# Designing a minibinder against Peptidase M15A C-terminal domain-containing protein

The target is Peptidase M15A C-terminal domain-containing protein.

Target sequence: MTSIKHIQTQIGATADGIWGDKSKQALKSAINGGKIITITKNISLNELLASNTAKKHNIDNMPSQQVLQNLIDSAVNLWQPVREILGVPIIITSGYRSPALNKAVGGSATSAHMSGYAIDFRSPRFGAPKLIVPHIVRKLKEKGIGFDQAIIEYPKSPRSWVHLGYKHPSGKQRGSSFVIA

Starting binder: MEYFEFYPSDEELDYLREFMEIYARERLGDDSPLKNPSDMFDSPLFDQREFFRLFREYLEENR

Every structure and effect on binding described here comes from computational prediction rather than experiment.

## The binder's strand and flanking helices

The first variant combines K35F, F46R and F52Y. Binder K35 grazes target V105, G106 and Y154, F46 grazes target R174, and F52, in the third helix, rests on target F178. Applied to the starting design, these edits are predicted to disfavor binding and are dropped. No reliable bound structure emerges, so contacts cannot tell us which is responsible.

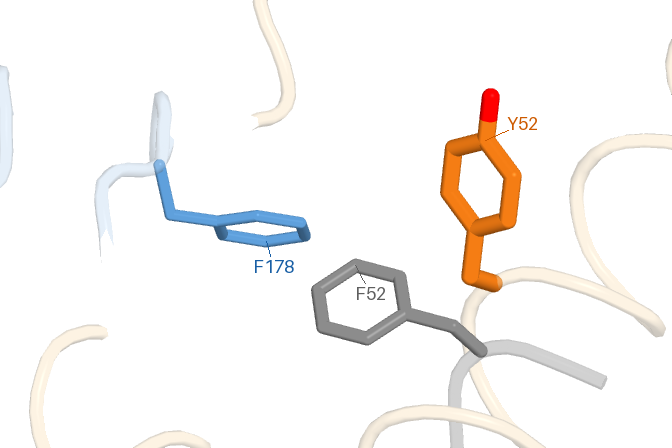
F52Y beside target F178, with the old side chain in gray, the new one in orange and the target in blue. Here and below, any dashes link polar atoms that lie close in one sampled model; the text counts only contacts that most of the models share.

E5I replaces a glutamate on the binder's strand that forms a salt bridge with target K141. With the starting design as the baseline, it keeps predicted affinity about level and is not retained. The isoleucine only brushes target V137, K141 and S177. Binder Y7 gains contact with target P134, while F6 loses its backbone hydrogen bond to target V179. The salt bridge appears dispensable.

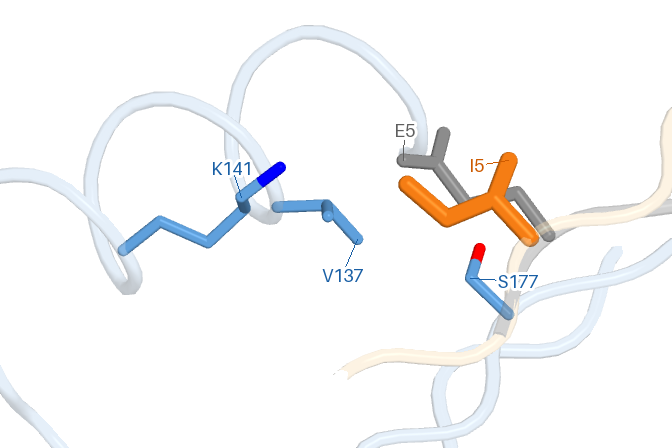
E5I with target V137, K141 and S177.

Next come E2L, Y7A, L13F and R17V. Binder E2 skims target R174 and G175, while Y7 lies along target S177 to V179 and hydrogen-bonds to S177. In the first helix, L13 meets target P155, V179 and I180, and R17 meets target A181. What these edits do, basically, is reduce predicted binding, so the starting design remains the current lead. The complex is uncertain, though losing the tyrosine ring or crowding position 13 could be costly.

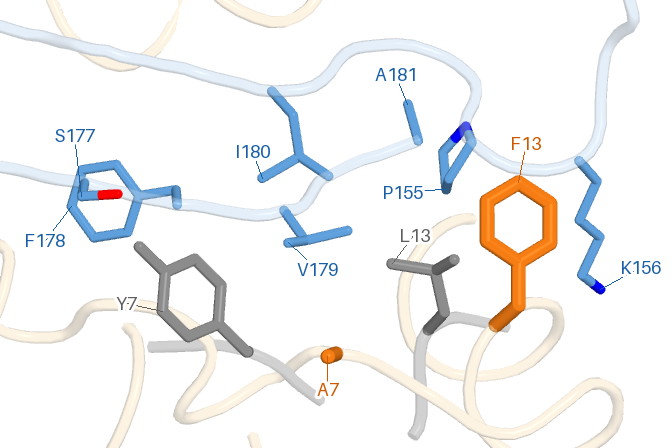
L13F and Y7A with target P155, K156 and S177 to A181.

## The central loop and second helix

N36Y and S43N alter the loops flanking the binder's second helix. N36 hydrogen-bonds to target R97 and the V105 backbone, and the backbone of S43 bonds to target T110. Applied to the current lead, the pair favors binding in the model, and both are kept. Y36 lies against target V105, G106 and G107, while N43 only skims target T110 and H168. Binder K35 also gains hydrogen bonds to target V105 and Y154. Glycines leave backbone exposed for a flat ring to cover, which may explain the gain, although neither edit is tested alone.

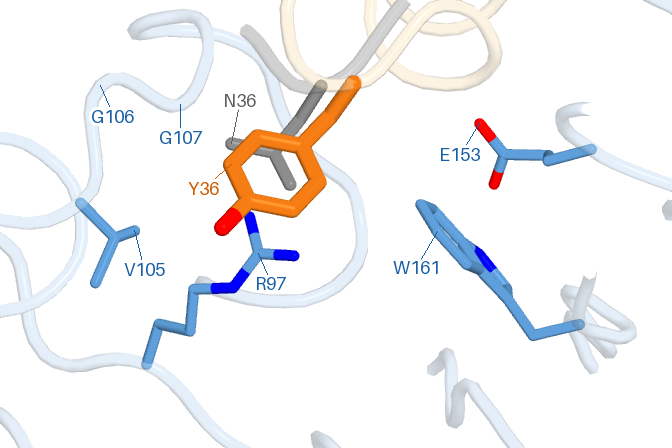
N36Y with target R97, V105 to G107, E153 and W161.

D39E lengthens an acid in the second helix. D39 touches and hydrogen-bonds to target S108 and S111, but in the current lead it lacks its original salt bridge to target R97. Against that baseline, the edit raises predicted affinity and is carried forward. E39 keeps the serine contacts and pairs with R97, and binder S38 gains contact with target I151. The extra methylene probably lets one carboxylate reach the arginine and the serines together.

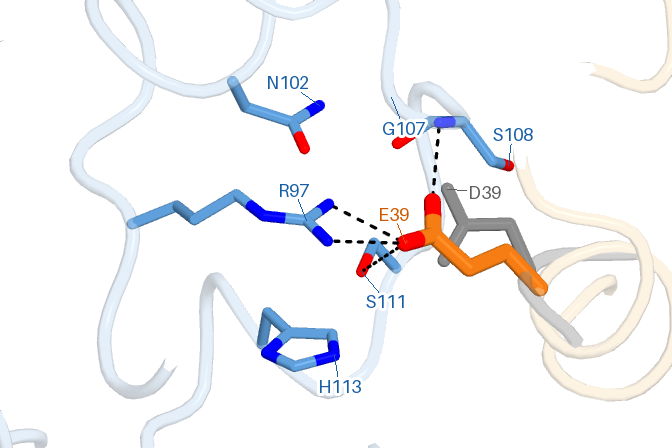
D39E with target R97, S108, S111 and their neighbors.

F4I, Y7Q, R17I and S38W arrive together. Binder F4 and Y7 line the target strand between G175 and V179, and R17 contacts target A181. S38 nestles against target I151, E153 and H163, hydrogen-bonding to the latter two. What this set does is sharply reduce predicted binding, and it is discarded. There is no dependable placement to inspect. Tryptophan may well be too large for the serine's niche, but the other edits could contribute.

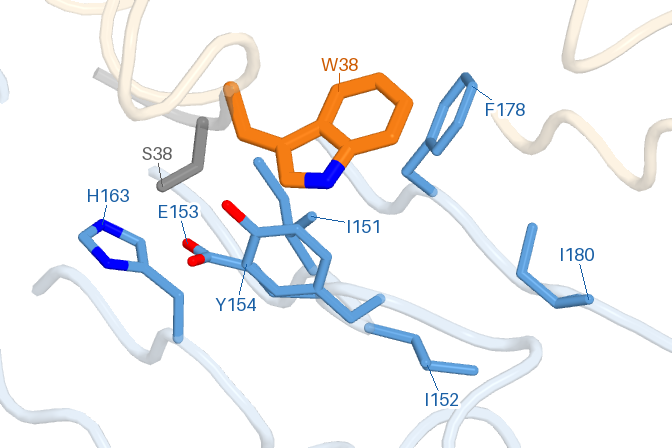
S38W with target I151 to Y154, H163, F178 and I180.

## The strand pairing and its surroundings

P8V, D14E and K35T touch separate sites. Binder P8 ends the strand against target V179, D14 forms a salt bridge with target K156, and K35 hydrogen-bonds to target V105 and Y154. Applied to the current lead, the trio is predicted to favor binding and is adopted. V8 contacts target F178 and makes backbone hydrogen bonds with V179 and A181. E14 has no stable partner here, and T35 keeps the backbone bond to target Y154. Valine supplies the amide hydrogen that proline lacks, so longer strand pairing is a plausible reason, though it is not isolated.

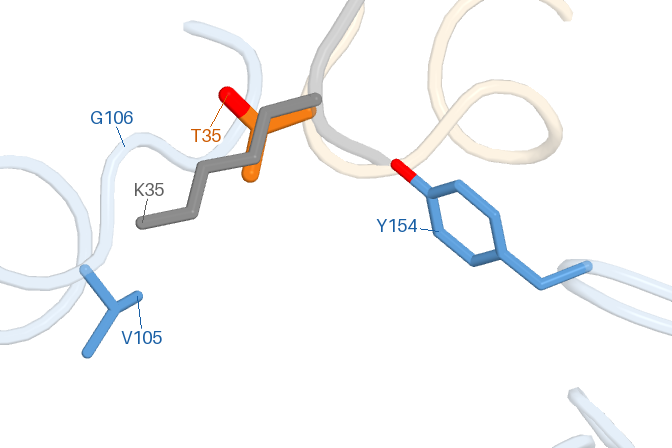
K35T with target V105, G106 and Y154.

E2K reverses a charge near the binder's N-terminus, where E2 only grazes target R174 and G175. With the current lead as the baseline, it lowers computed affinity and is set aside. The lysine is just as peripheral. Far away, binder Y36 trades target V105 and G106 for E153, and P37 gains target I151 and F178. The local contacts do not explain the loss.

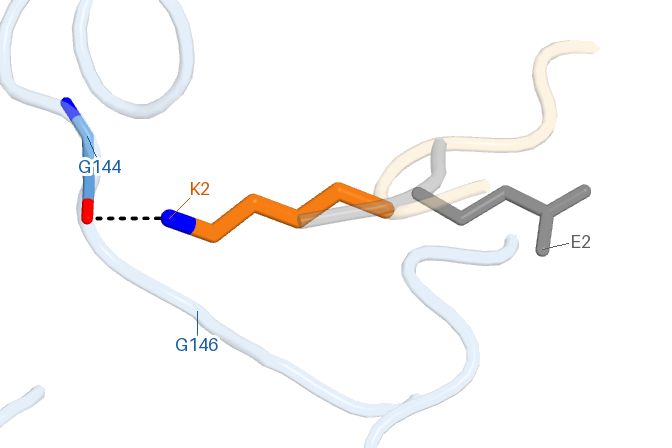
E2K with target G144 and G146.

The next variant joins E2K and E5I with A24K and M40L. Binder E2 still skims target R174 and G175, and E5 touches target V137 and pairs with K141. Neither A24 nor M40 contacts the target consistently. What the combination does, basically, is boost predicted binding, and all four edits stay.

I5 now sits against target V137, K141 and V179, a surface that suits a hydrophobic, strand-favoring residue. K2 remains marginal, and K24 and L40 make no lasting contact. Elsewhere, binder T35, F41 and D42 gain contacts with target G106, S176 and Q149, respectively, while some others lapse. Since neither E2K nor E5I helps alone in earlier backgrounds, the gain may depend on context or on indirect effects of the helix edits.

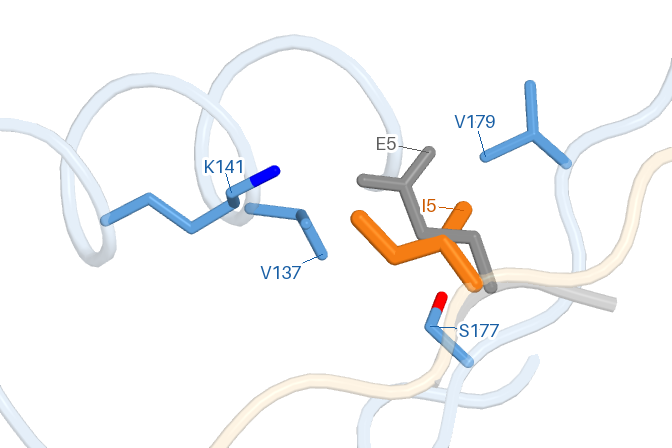
E5I with target V137, K141, S177 and V179.

## Across the strand and the polar site

Y7M, L13A and E39D span the interface. Binder Y7 touches target V179, L13 lies against target P155, K156 and I180, and E39 links target R97, S108 and S111. Applied to the current lead, they strongly disfavor modelled binding and are rejected. M7 still reaches V179, but A13 hardly reaches P155 and I180, and D39 loses R97. The shortened side chains at 13 and 39 are the likeliest causes.

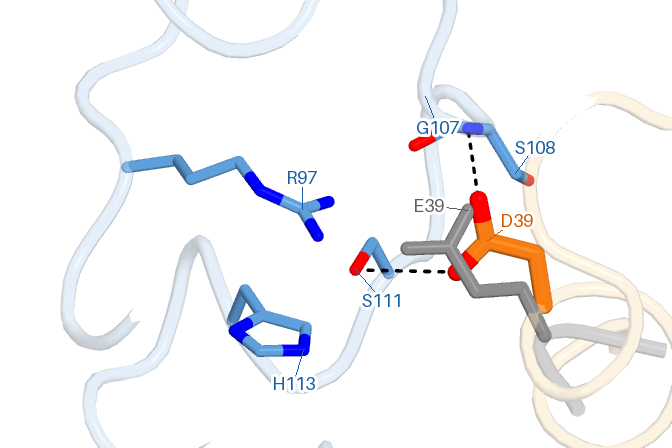
E39D with target R97, G107, S108, S111 and H113.

Another variant carries I5E, V8A, T35I and E39D. Binder I5 covers target V137, K141 and V179, V8 pairs with the target strand, T35 hydrogen-bonds to target G106 and Y154, and E39 engages target R97. Relative to the current lead, predicted affinity falls steeply, and nothing is kept. E5 regains the K141 salt bridge and I35 retains the Y154 bond, but A8 loses its strand hydrogen bonds and D39 again misses R97. Alanine has an amide hydrogen, so valine's shape and strand preference probably matter too.

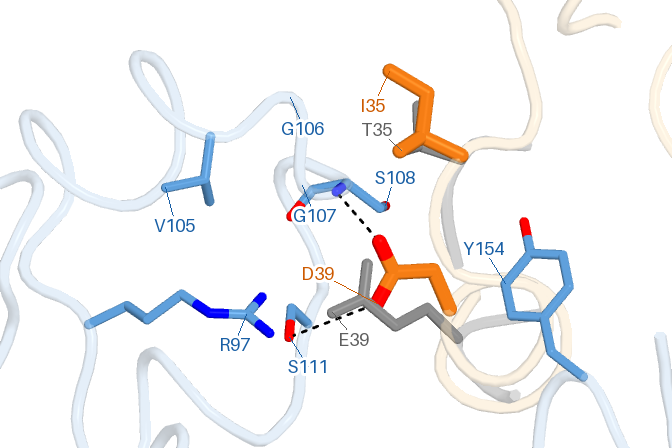
E39D and T35I with target R97, V105 to S108, S111 and Y154.

K2D and S38Q change a lysine that brushes target Q173 to G175 and the serine tucked against target I151, E153 and H163. What the pair does is greatly reduce expected binding, so the current lead stands. The model cannot place this binder with confidence. I suspect crowding by glutamine, as with tryptophan, although the charge reversal cannot be excluded.

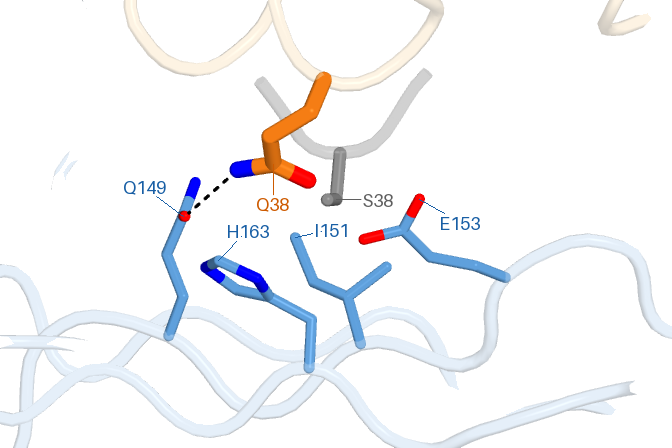
S38Q with target Q149, I151, E153 and H163.

F4Y, F6W, D10N and L13Q alter the strand and first helix. The backbones of binder F4 and F6 pair with target G175, S177 and V179. D10 forms a salt bridge with target K130, and L13 covers target P155, K156 and I180. Applied to the current lead, the set is predicted to disfavor binding heavily and is dropped. The strand pairing survives, but N10 loses the salt bridge and Q13 retains only P155. That points toward lost charge pairing and hydrophobic contact on the helix.

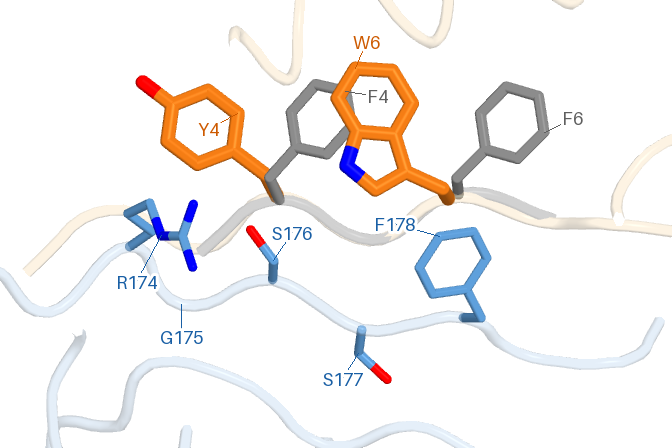
F4Y and F6W along target R174 to F178.

F6M, Y7G and V8R replace consecutive binder residues that run beside target S177 to A181, with F6 and V8 supplying backbone hydrogen bonds. With the current lead as the baseline, they greatly lower predicted affinity and are not adopted. No trustworthy complex results. Glycine may loosen the strand, and arginine may fit poorly at valine's nonpolar site.

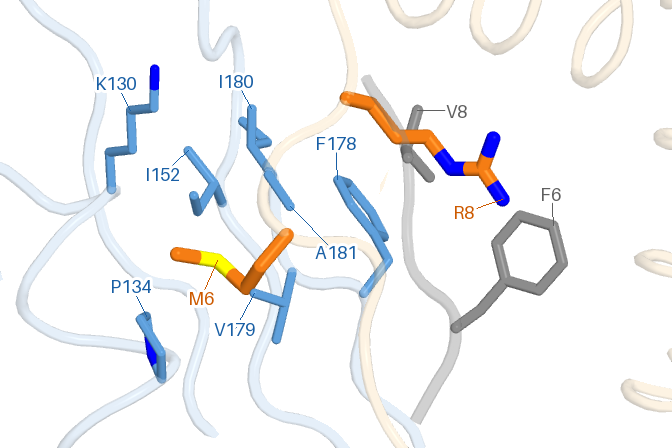
F6M and V8R, laid onto the earlier design's pose, with target K130, P134, I152 and F178 to A181.

V8P is next paired with Y36S. Binder V8 bonds to the backbone of target V179 and A181, while Y36 rests on target V105, G107 and W161. What these edits do, basically, is cut modelled binding sharply, and both are discarded. P8 merely grazes V179, and S36 only brushes target E153. Losing both the end of the strand pairing and the ring's broad contact probably accounts for it, in unknown proportions.

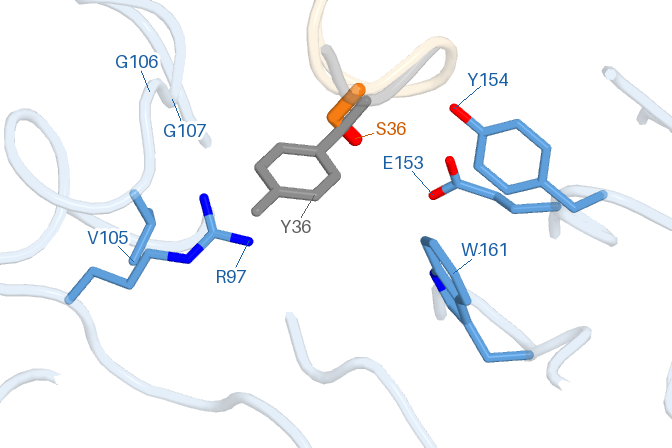
Y36S with target R97, V105 to G107, E153, Y154 and W161.

## Around target H163 and R97

S38H changes only the binder serine that touches target I151 and H163 and hydrogen-bonds to E153. Applied to the current lead, it strongly disfavors predicted binding, so serine stays. Histidine still bonds to E153 and contacts H163, but loses I151. Binder D10, L13 and T35 also lose contacts with target K130, K156 and G106, respectively. A larger residue here seems to shift the whole binder, consistent with the tryptophan and glutamine variants.

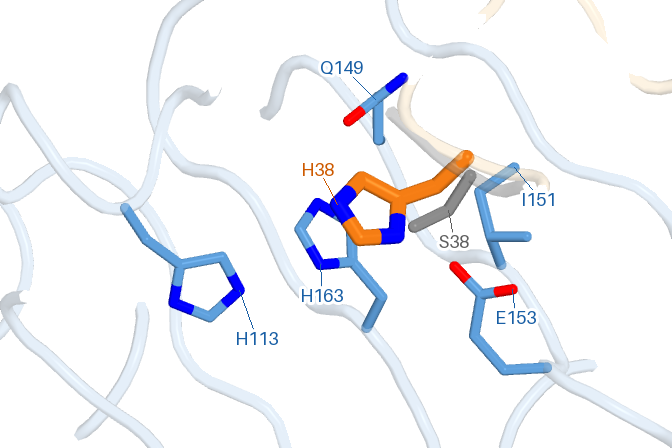
S38H with target H113, Q149, I151, E153 and H163.

V8P, E14D and E39D restore starting residues. In the current lead, V8 pairs with target V179 and A181, while E14 and E39 form salt bridges with target K156 and R97, respectively. From that baseline, the reversions lower predicted affinity and are not kept. D14 holds on to K156, but P8 loses the backbone bonds and D39 loses R97, making those two the likelier causes.

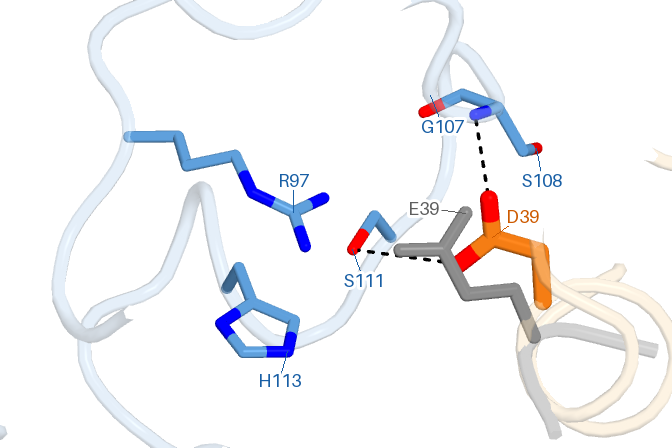
E39D beside target R97, G107, S108, S111 and H113.

E39R reverses the charge of the binder glutamate that joins target R97, S108 and S111. What it does, basically, is reduce predicted binding severely, and the glutamate stays. The bound arrangement is uncertain, but an arginine facing R97 would presumably replace attraction with repulsion.

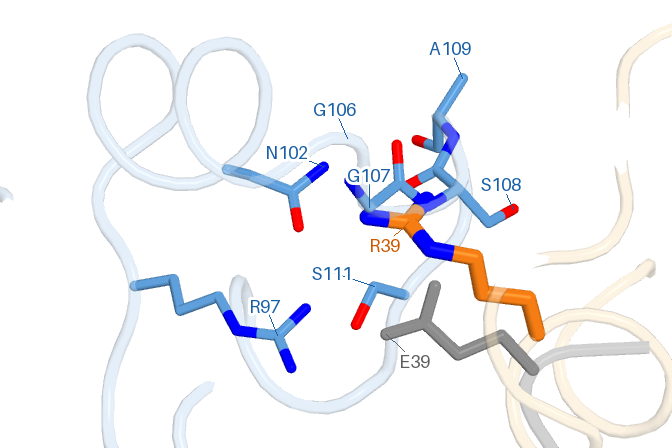
E39R, laid onto the earlier design's pose, with target R97, S108, S111 and nearby residues.

## The interface as a whole

The best design carries E2K, E5I, P8V, D14E, A24K, K35T, N36Y, D39E, M40L and S43N. It is predicted to bind far better than the starting design, with a confidently modelled interface.

Final binder: MKYFIFYVSDEELEYLREFMEIYKRERLGDDSPLTYPSELFDNPLFDQREFFRLFREYLEENR

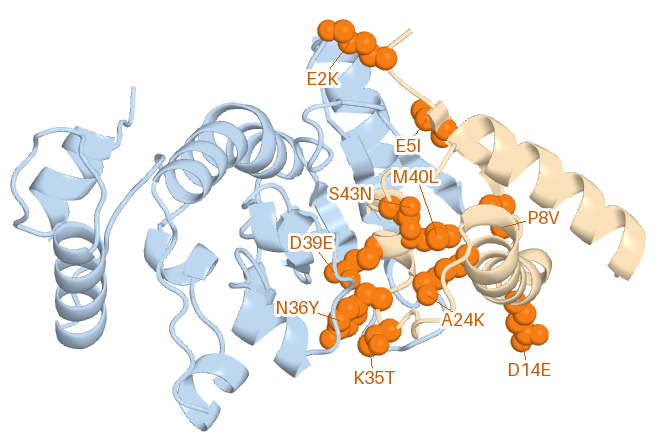
The final complex, with the target in pale blue, the binder in pale orange and side chains that differ from the start as orange spheres.

The predictions favor a binder strand whose positions 4, 6 and 8 pair with the target backbone from G175 to A181. Valine suits position 8, and isoleucine fits at 5, although it brings no gain alone. Beside the strand, the favored design places leucine at 13 against target P155 and I180, with acids at 10 and 14 facing target K130 and K156. It also lays an aromatic ring at 36 over target V105 and G107. Most of these preferences are inferred from grouped edits.

The clearest evidence concerns the second helix, where single edits favor a small serine at 38, beside target E153 and H163, and a glutamate at 39, long enough to reach target R97. Binder Y3, F41 and D42 also make extensive contacts but are never varied. The predictions argue against bulk at 38 and a shorter or positive side chain at 39. Less directly, they discourage proline or glycine in the strand, small or polar residues at 13, and removing the ring at 36.